# Mutating an antibody Fv against a Campylobacterota cytochrome c

Target cytochrome c: MKKVFNITISTLLGLTLITTTLSADVTKGKKIYNQKLKAKCGISGKNFAIKHSQDEWEEIYDSGKLNDEIKKICHGSSIDEKSLPHIYDFAYENANDS

Starting Fv: VH: QVQLQESGPGLVAPSQSLSITCTVSGFSLSSYSVNWVRQPPGKGLEWLGMIDASGSTEYNSALKSRLSISKDNSKSQVFLKMNSLHTDDTARYYCARLKHRAIAYWGQGTTVTVSS VL: DIVLTQSPASLSASVGETVTITCRASGNVSIWLAWYQQKQGKSPQLLVYYADTLKDGVPSRFSGSGSGTQYSLKINSLQPDDFGSYYCQHLYSFPYTFGGGTKLEIK

Here is the predicted structure of the unmutated complex.
Amino acid sequence: MKKVFNITISTLLGLTLITTTLSADVTKGKKIYNQKLKAKCGISGKNFAIKHSQDEWEEIYDSGKLNDEIKKICHGSSIDEKSLPHIYDFAYENANDS
Amino acid sequence: QVQLQESGPGLVAPSQSLSITCTVSGFSLSSYSVNWVRQPPGKGLEWLGMIDASGSTEYNSALKSRLSISKDNSKSQVFLKMNSLHTDDTARYYCARLKHRAIAYWGQGTTVTVSS
Amino acid sequence: DIVLTQSPASLSASVGETVTITCRASGNVSIWLAWYQQKQGKSPQLLVYYADTLKDGVPSRFSGSGSGTQYSLKINSLQPDDFGSYYCQHLYSFPYTFGGGTKLEIK
């Protein structure tokens, strides 16, 4: 019988690395949303992200219209340029078809 | 999986019009923008314009009076038209798609020579 | 229109050297600056987006930096595969102009 501890250790290290990487990226966008937009938008980050599909978020972002869309959803509020990639990553990963 | 491929006339006479077709696959033109870029022989890259998912266009200001970009979503084709050609319009023409606000997907390009 | 000025226009270097290419914008382009590599006869390929983020699969000896109006691409420990032309582009506002290019040649 193979030792479950060896498989478990490798699985835990692999899951920890993958989870930590994904959590760091999602946490940054989610953190920025909660700090800078949530109160102004009046909705949760989840409810913000499900406004669009992944393809729709990507086109909004790549066409330079993400702050325009934020203003539409969040009653005229916008966000600084350096935060836009992180808000995009968060919205894309939690889109209505993700 | 995302692919873009240009098809153009090769040789065109001055004062005539250029028409290039970009055929795309792996994504829908109803969902994504397409950009056009050209490169004269031995020279740098020049952004020409774009057509977005809704069909709205933007053009290089120096070329705007001579350029027209259109598309047919059902055929997965984007069209570049340029009028009143000069020999300076000799270039390799690319269609391209963005990802992460940069040109991540390039066609192989098609060469157009404007010569008598 | 925002003009991007690349320097140098050409550069000769040996395998193993470190080189830096600069891109100066005539107005603020924030993080919306990309770098491309083009080998002779080929389409350009994206190296860097968001001014400093490497595209997946690009070797870590490449690095982008800068903000506002001043940007750089650094190539540590040059390899034979790195010789070719390099272009910056901004995607801040229309038109999405390119720099004039830098040709990197083997010495």

The site is a largely helical, acidic surface. The heavy chain faces target Asp55, Glu58, Glu59, Asp62 and Lys65, while the light chain covers Tyr61, Glu81, Lys82, Leu84 and Pro85. Numbering runs sequentially along each chain. All structures and binding outcomes are computed, and none has been measured.

## Heavy H100K

Heavy His100 makes a backbone hydrogen bond to target Asp62. For H100K, the model expects binding to rise. Lysine keeps that bond and adds a salt bridge to target Asp89, which likely outweighs heavy Arg101 losing contact with target Gly64. This variant becomes the current lead.

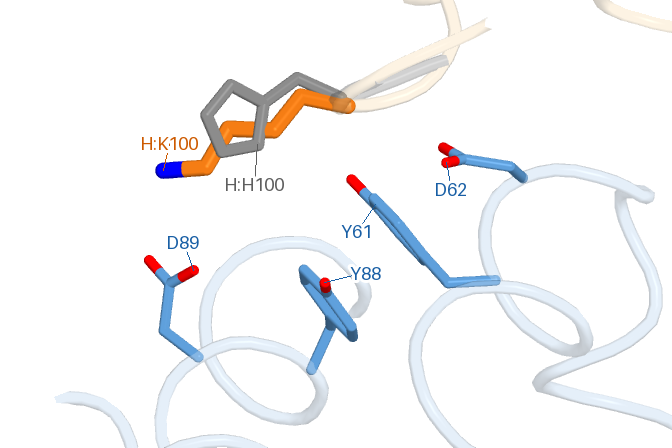
Heavy H100K (old side chain gray, new orange) with target Tyr61, Asp62, Tyr88 and Asp89 (blue). Dashes in these pictures mark polar contacts in a single prediction; the text counts only contacts that most of the models share.

## Heavy Y32D + R101Y, light I31T + Y92F

Heavy Tyr32 hydrogen-bonds to target Asp55 and Glu58, and heavy Arg101 lies against Tyr61 and Asp62. Light Ile31 rests on target Lys82 and Pro85; light Tyr92 has no stable contact. The predicted annotation is strongly affinity-reducing. No reliable pose emerges. Aspartate facing two carboxylates is a plausible cause, but it is not tested alone.

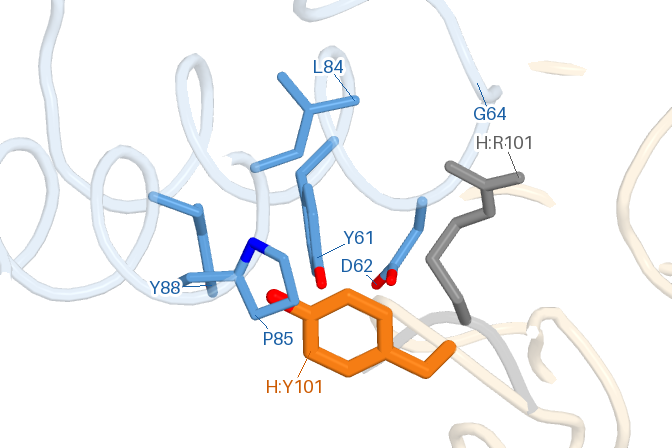
Heavy R101Y, overlaid on the lead's pose, with target Tyr61, Asp62 and Tyr88.

## Heavy D52L + A53G + K99L + K100M

Heavy Asp52, Lys99 and Lys100 pair with target Lys65, Glu58 and Asp89 respectively, and heavy Ala53 contacts Glu59. These mutations may render the binder far less potent than the current lead, the model suggests. Leu52 settles against target Ser63 and Gly53 keeps the backbone bond to Glu59, but Leu99 and Met100 only graze the target. The combined loss of salt bridges probably accounts for the drop.

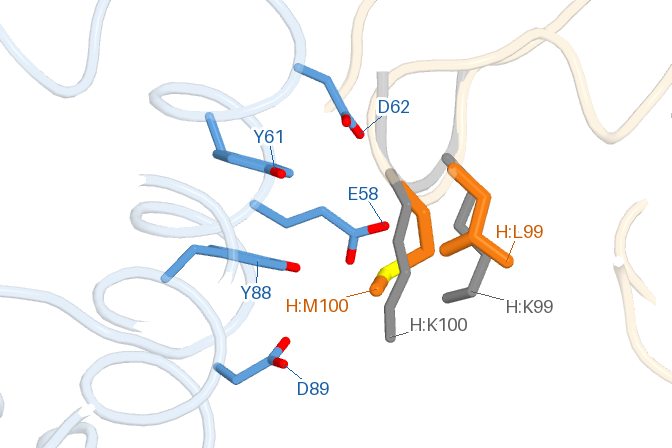
Heavy K100M + K99L with target Glu58, Asp62 and Asp89.

## Heavy S31H + S33R + K99T + R101M

Heavy Ser31 brushes target Asp55 and Glu59, Ser33 hydrogen-bonds to Glu59, Lys99 pairs with Glu58, and Arg101 contacts Tyr61 and Asp62. According to the structural model, this set greatly decreases binding. The complex cannot be placed with confidence. Crowding at position 33 or losing the Lys99 charge could each contribute.

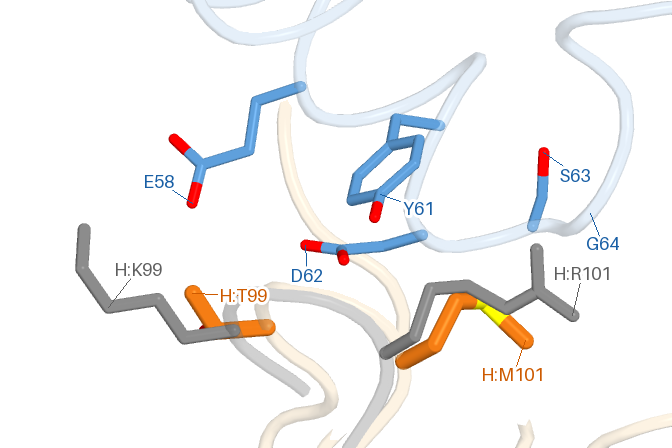
Heavy R101M + K99T, overlaid on the lead's pose, with target Glu58, Tyr61 and Asp62.

## Heavy S31D + K100R, light W32F + Y50F

Heavy Ser31 sits near target Asp55, and heavy Lys100 pairs with Asp89. Light Trp32 and Tyr50 cover target Tyr61 and Pro85, hydrogen-bonding to Glu81 and Tyr61 respectively. With these mutations, predicted binding is far down against the current lead. The pose is uncertain. Phenylalanine can make neither hydrogen bond and Asp31 brings negative charge to an acidic patch, so several causes are possible.

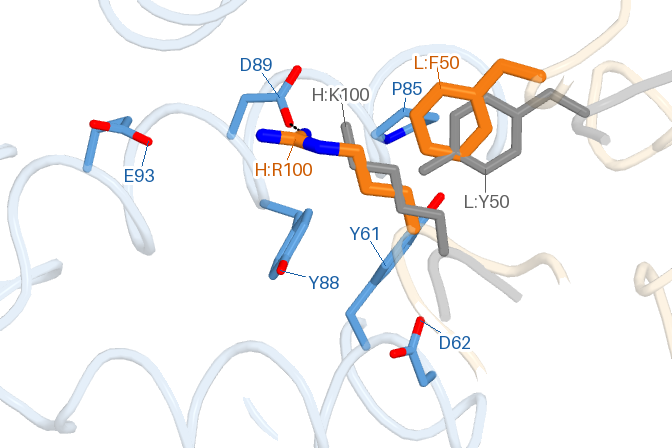
Heavy K100R and light Y50F with target Tyr61, Asp62, Pro85 and Asp89.

## Light Y96F

Light Tyr96 just reaches target Asp62 and Ser63. For Y96F, the model expects binding to fall. Phenylalanine has no lasting contact, although heavy Arg101 gains a hydrogen bond to the target Tyr61 backbone. The hydroxyl's reach or polarity seems to matter even at so faint a contact.

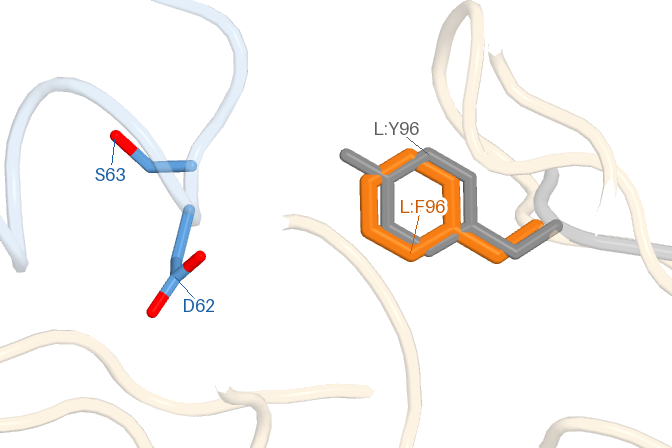
Light Y96F with target Asp62 and Ser63.

## Light Y92F

Light Tyr92 makes no consistent contact in the current lead. The computed annotation for Y92F is affinity-neutral. Phenylalanine skims target Glu81, and the hydroxyl appears dispensable. The lead keeps tyrosine.

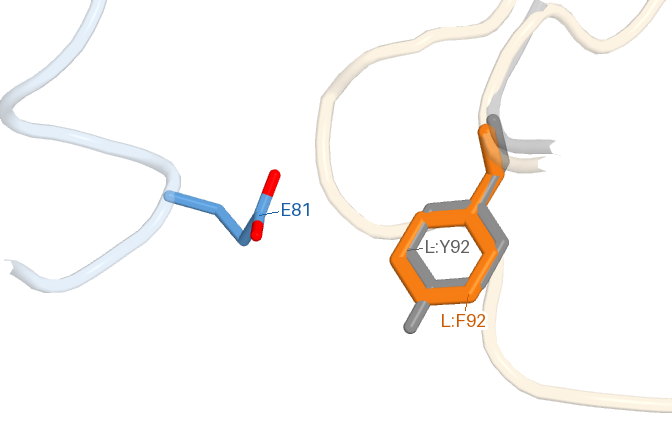
Light Y92F with target Glu81.

## Heavy Y32G

Heavy Tyr32 lies against target Asp55 and Glu58 and hydrogen-bonds to both. Y32G is predicted to render the binder less potent. Glycine loses these contacts, heavy Ser31 picks up Asp55, and heavy Asp52 ends up near the like-charged target Glu59. Position 32 apparently needs a side chain that engages the acidic pair.

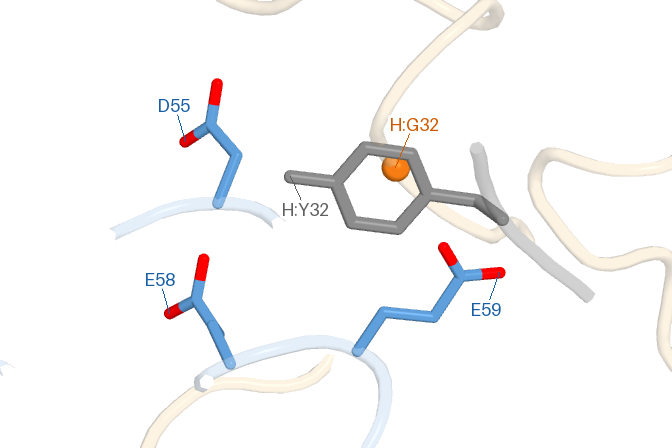
Heavy Y32G with target Asp55, Glu58 and Glu59.

## Heavy D52N

Heavy Asp52 forms a salt bridge with target Lys65. According to the structural model, D52N sharply decreases binding. No dependable pose remains. Leaving Lys65 without a charged partner may be responsible, though there are no contacts to confirm this.

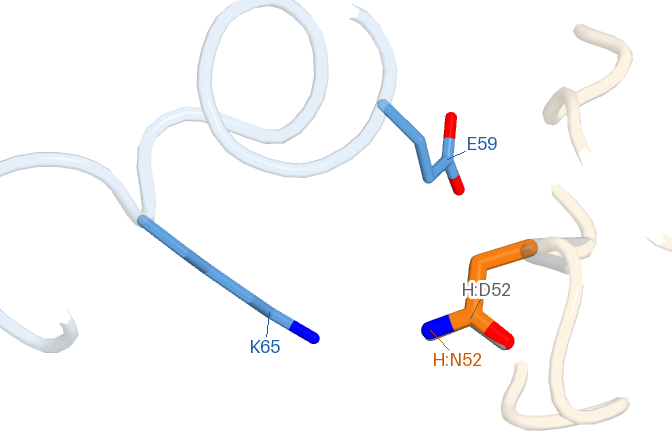
Heavy D52N, overlaid on the lead's pose, with target Glu59 and Lys65.

## Heavy Y32H + D52E + L98H + R101M

Heavy Tyr32 engages target Asp55 and Glu58, Asp52 pairs with Lys65, and Leu98 and Arg101 both touch Asp62. With this set, modelled binding is down against the current lead. Glu52 retains the salt bridge, His98 adds a hydrogen bond to the target Asp62 backbone, and Met101 preserves arginine's contacts. However, His32 bonds only to target Glu58, and heavy Lys99 loses its bridge to that residue. A looser hold on the acidic helix may explain the result.

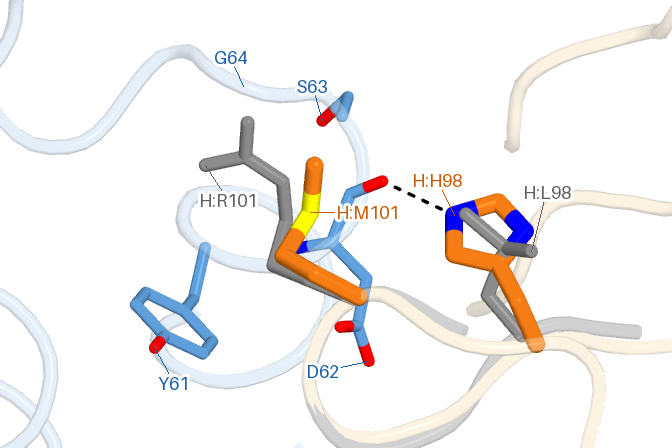
Heavy R101M + L98H with target Tyr61, Asp62 and Ser63.

## Heavy S31T + Y32K + D52L, light Y96W

Heavy Ser31 grazes target Asp55 and Glu59, Tyr32 bonds to Asp55 and Glu58, and Asp52 pairs with Lys65. Light Tyr96 brushes target Asp62 and Ser63. For this combination, the model expects binding to rise.

Lys32 forms salt bridges with both target Asp55 and Glu58, while Thr31 rests on Asp55. Leu52, light Trp96 and the unchanged heavy Met50 gather around target Ser63. The heavy chain's own Glu58 takes over target Lys65, which may be why losing Asp52 is tolerated here. Heavy Arg97 gives up its bridge to target Glu58, and Arg101 trades Tyr61 for Gly64.

Better charge matching and closer packing probably both help, but no single mutation can be credited. All four carry forward in the new current lead.

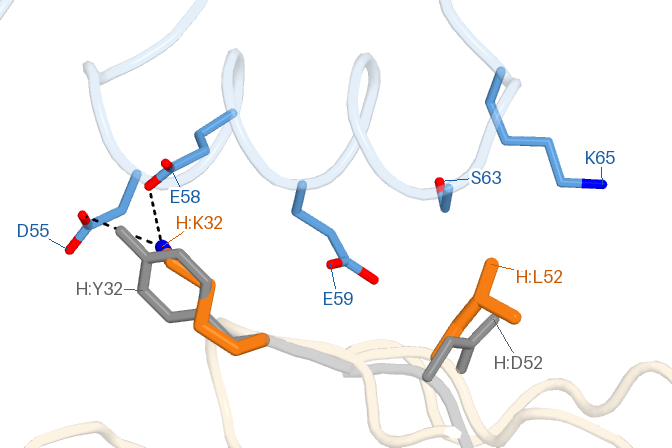
Heavy Y32K + D52L with target Asp55, Glu58, Ser63 and Lys65.

## Heavy T31L

Heavy Thr31 rests on target Asp55. The predicted annotation for T31L is affinity-neutral. Leucine makes the same contact, so its extra bulk seems to add little. Threonine stays.

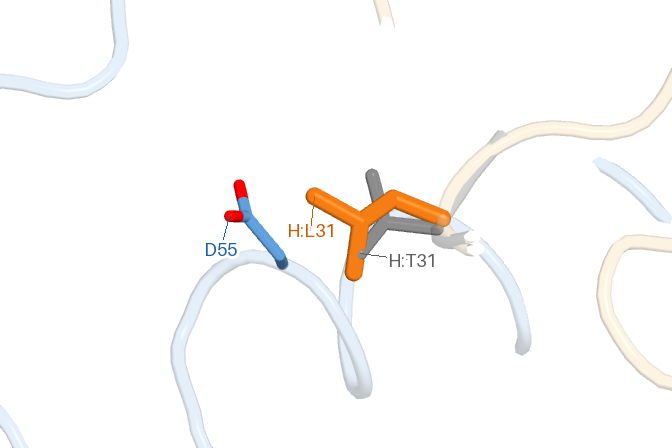
Heavy T31L with target Asp55.

## Light S30D

Light Ser30 touches target Glu81. By the model's estimate, S30D leaves the binder about as potent as the current lead. Aspartate adds a salt bridge to target Lys82 but still lies against Glu81, so attraction and repulsion may cancel. Serine stays.

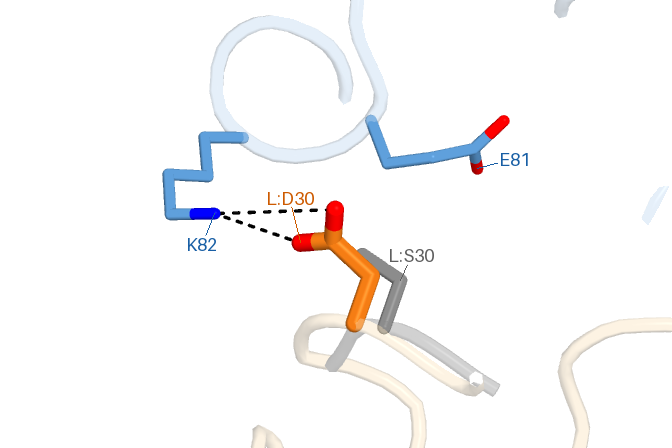
Light S30D with target Glu81 and Lys82.

## Heavy K99T + K100R + R101F, light W96R

Heavy Lys99 and Lys100 pair with target Glu58 and Asp89, heavy Arg101 contacts Asp62 and Gly64, and light Trp96 covers Ser63. According to the structural model, these mutations greatly decrease binding. The variant yields no trustworthy pose. Disturbing much of heavy CDR3 together with the Ser63 packing is a likely cause.

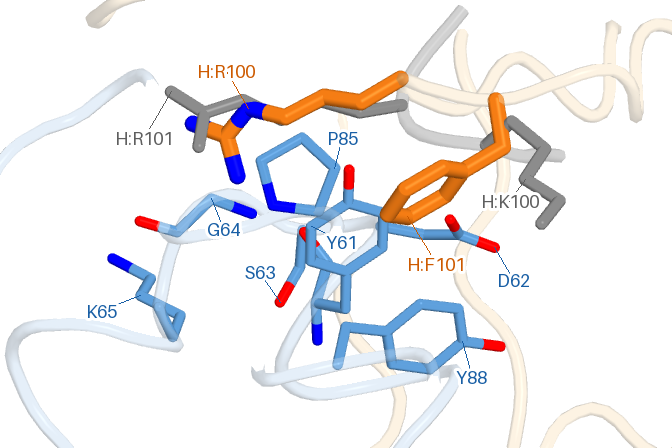
Heavy K100R + R101F, overlaid on the lead's pose, with target Tyr61, Asp62 and Gly64.

## Heavy T31R

Heavy Thr31 contacts target Asp55 beside heavy Lys32. With T31R, predicted binding is essentially flat against the current lead. Arginine gains a salt bridge to Asp55, while Lys32 loses its packing against target Glu58. Since Lys32 already pairs with Asp55, another positive charge may be redundant. Threonine stays.

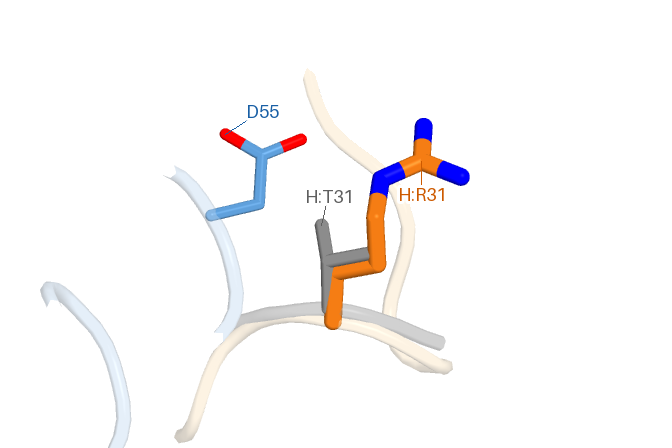
Heavy T31R with target Asp55.

## The final design

The best design carries heavy S31T + Y32K + D52L + H100K and light Y96W. Its interface is modelled with confidence, and it is predicted to bind far better than the starting Fv.

Final Fv: VH: QVQLQESGPGLVAPSQSLSITCTVSGFSLSTKSVNWVRQPPGKGLEWLGMILASGSTEYNSALKSRLSISKDNSKSQVFLKMNSLHTDDTARYYCARLKKRAIAYWGQGTTVTVSS VL: DIVLTQSPASLSASVGETVTITCRASGNVSIWLAWYQQKQGKSPQLLVYYADTLKDGVPSRFSGSGSGTQYSLKINSLQPDDFGSYYCQHLYSFPWTFGGGTKLEIK

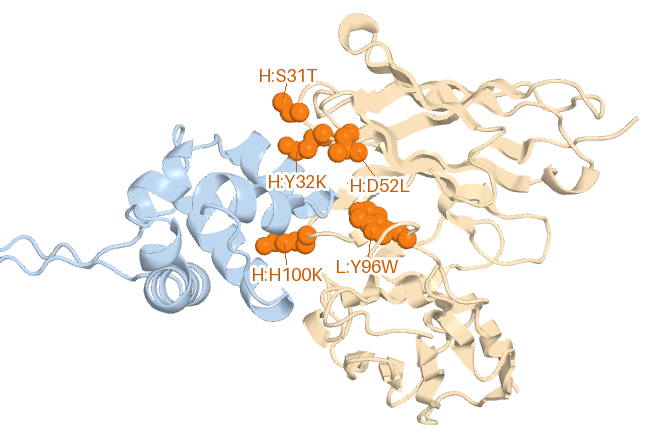
The final complex, with the target pale blue, the binder pale orange and side chains changed from the start as orange spheres.

## What this target wants

The predictions favor positive side chains aimed at the target's acids: heavy Lys32 at Asp55 and Glu58, Lys99 at Glu58, and Lys100 at Asp89. The Lys100 gain is the only one isolated by a single mutation. Target Lys65 appears to need an acidic partner, from heavy position 52 or 58, and bulky heavy Leu52 and light Trp96 suit Ser63 in combination.

Heavy Ser33 and Ala53 hold target Glu59, while heavy Leu98 and Arg101 contact Asp62. Light Ile31, Trp32 and Tyr50 cover the patch around target Tyr61 and Pro85, with both aromatics also supplying hydrogen bonds. These residues are worth keeping, though none is tested alone.

Heavy 31 and light 30 and 92 tolerate the single mutations tried, and extra salt bridges at the first two bring no predicted gain. The predictions argue against glycine at heavy 32, asparagine at heavy 52, phenylalanine at light 96 and, less certainly, acids at heavy 31 or 32 and removal of the heavy CDR3 lysines.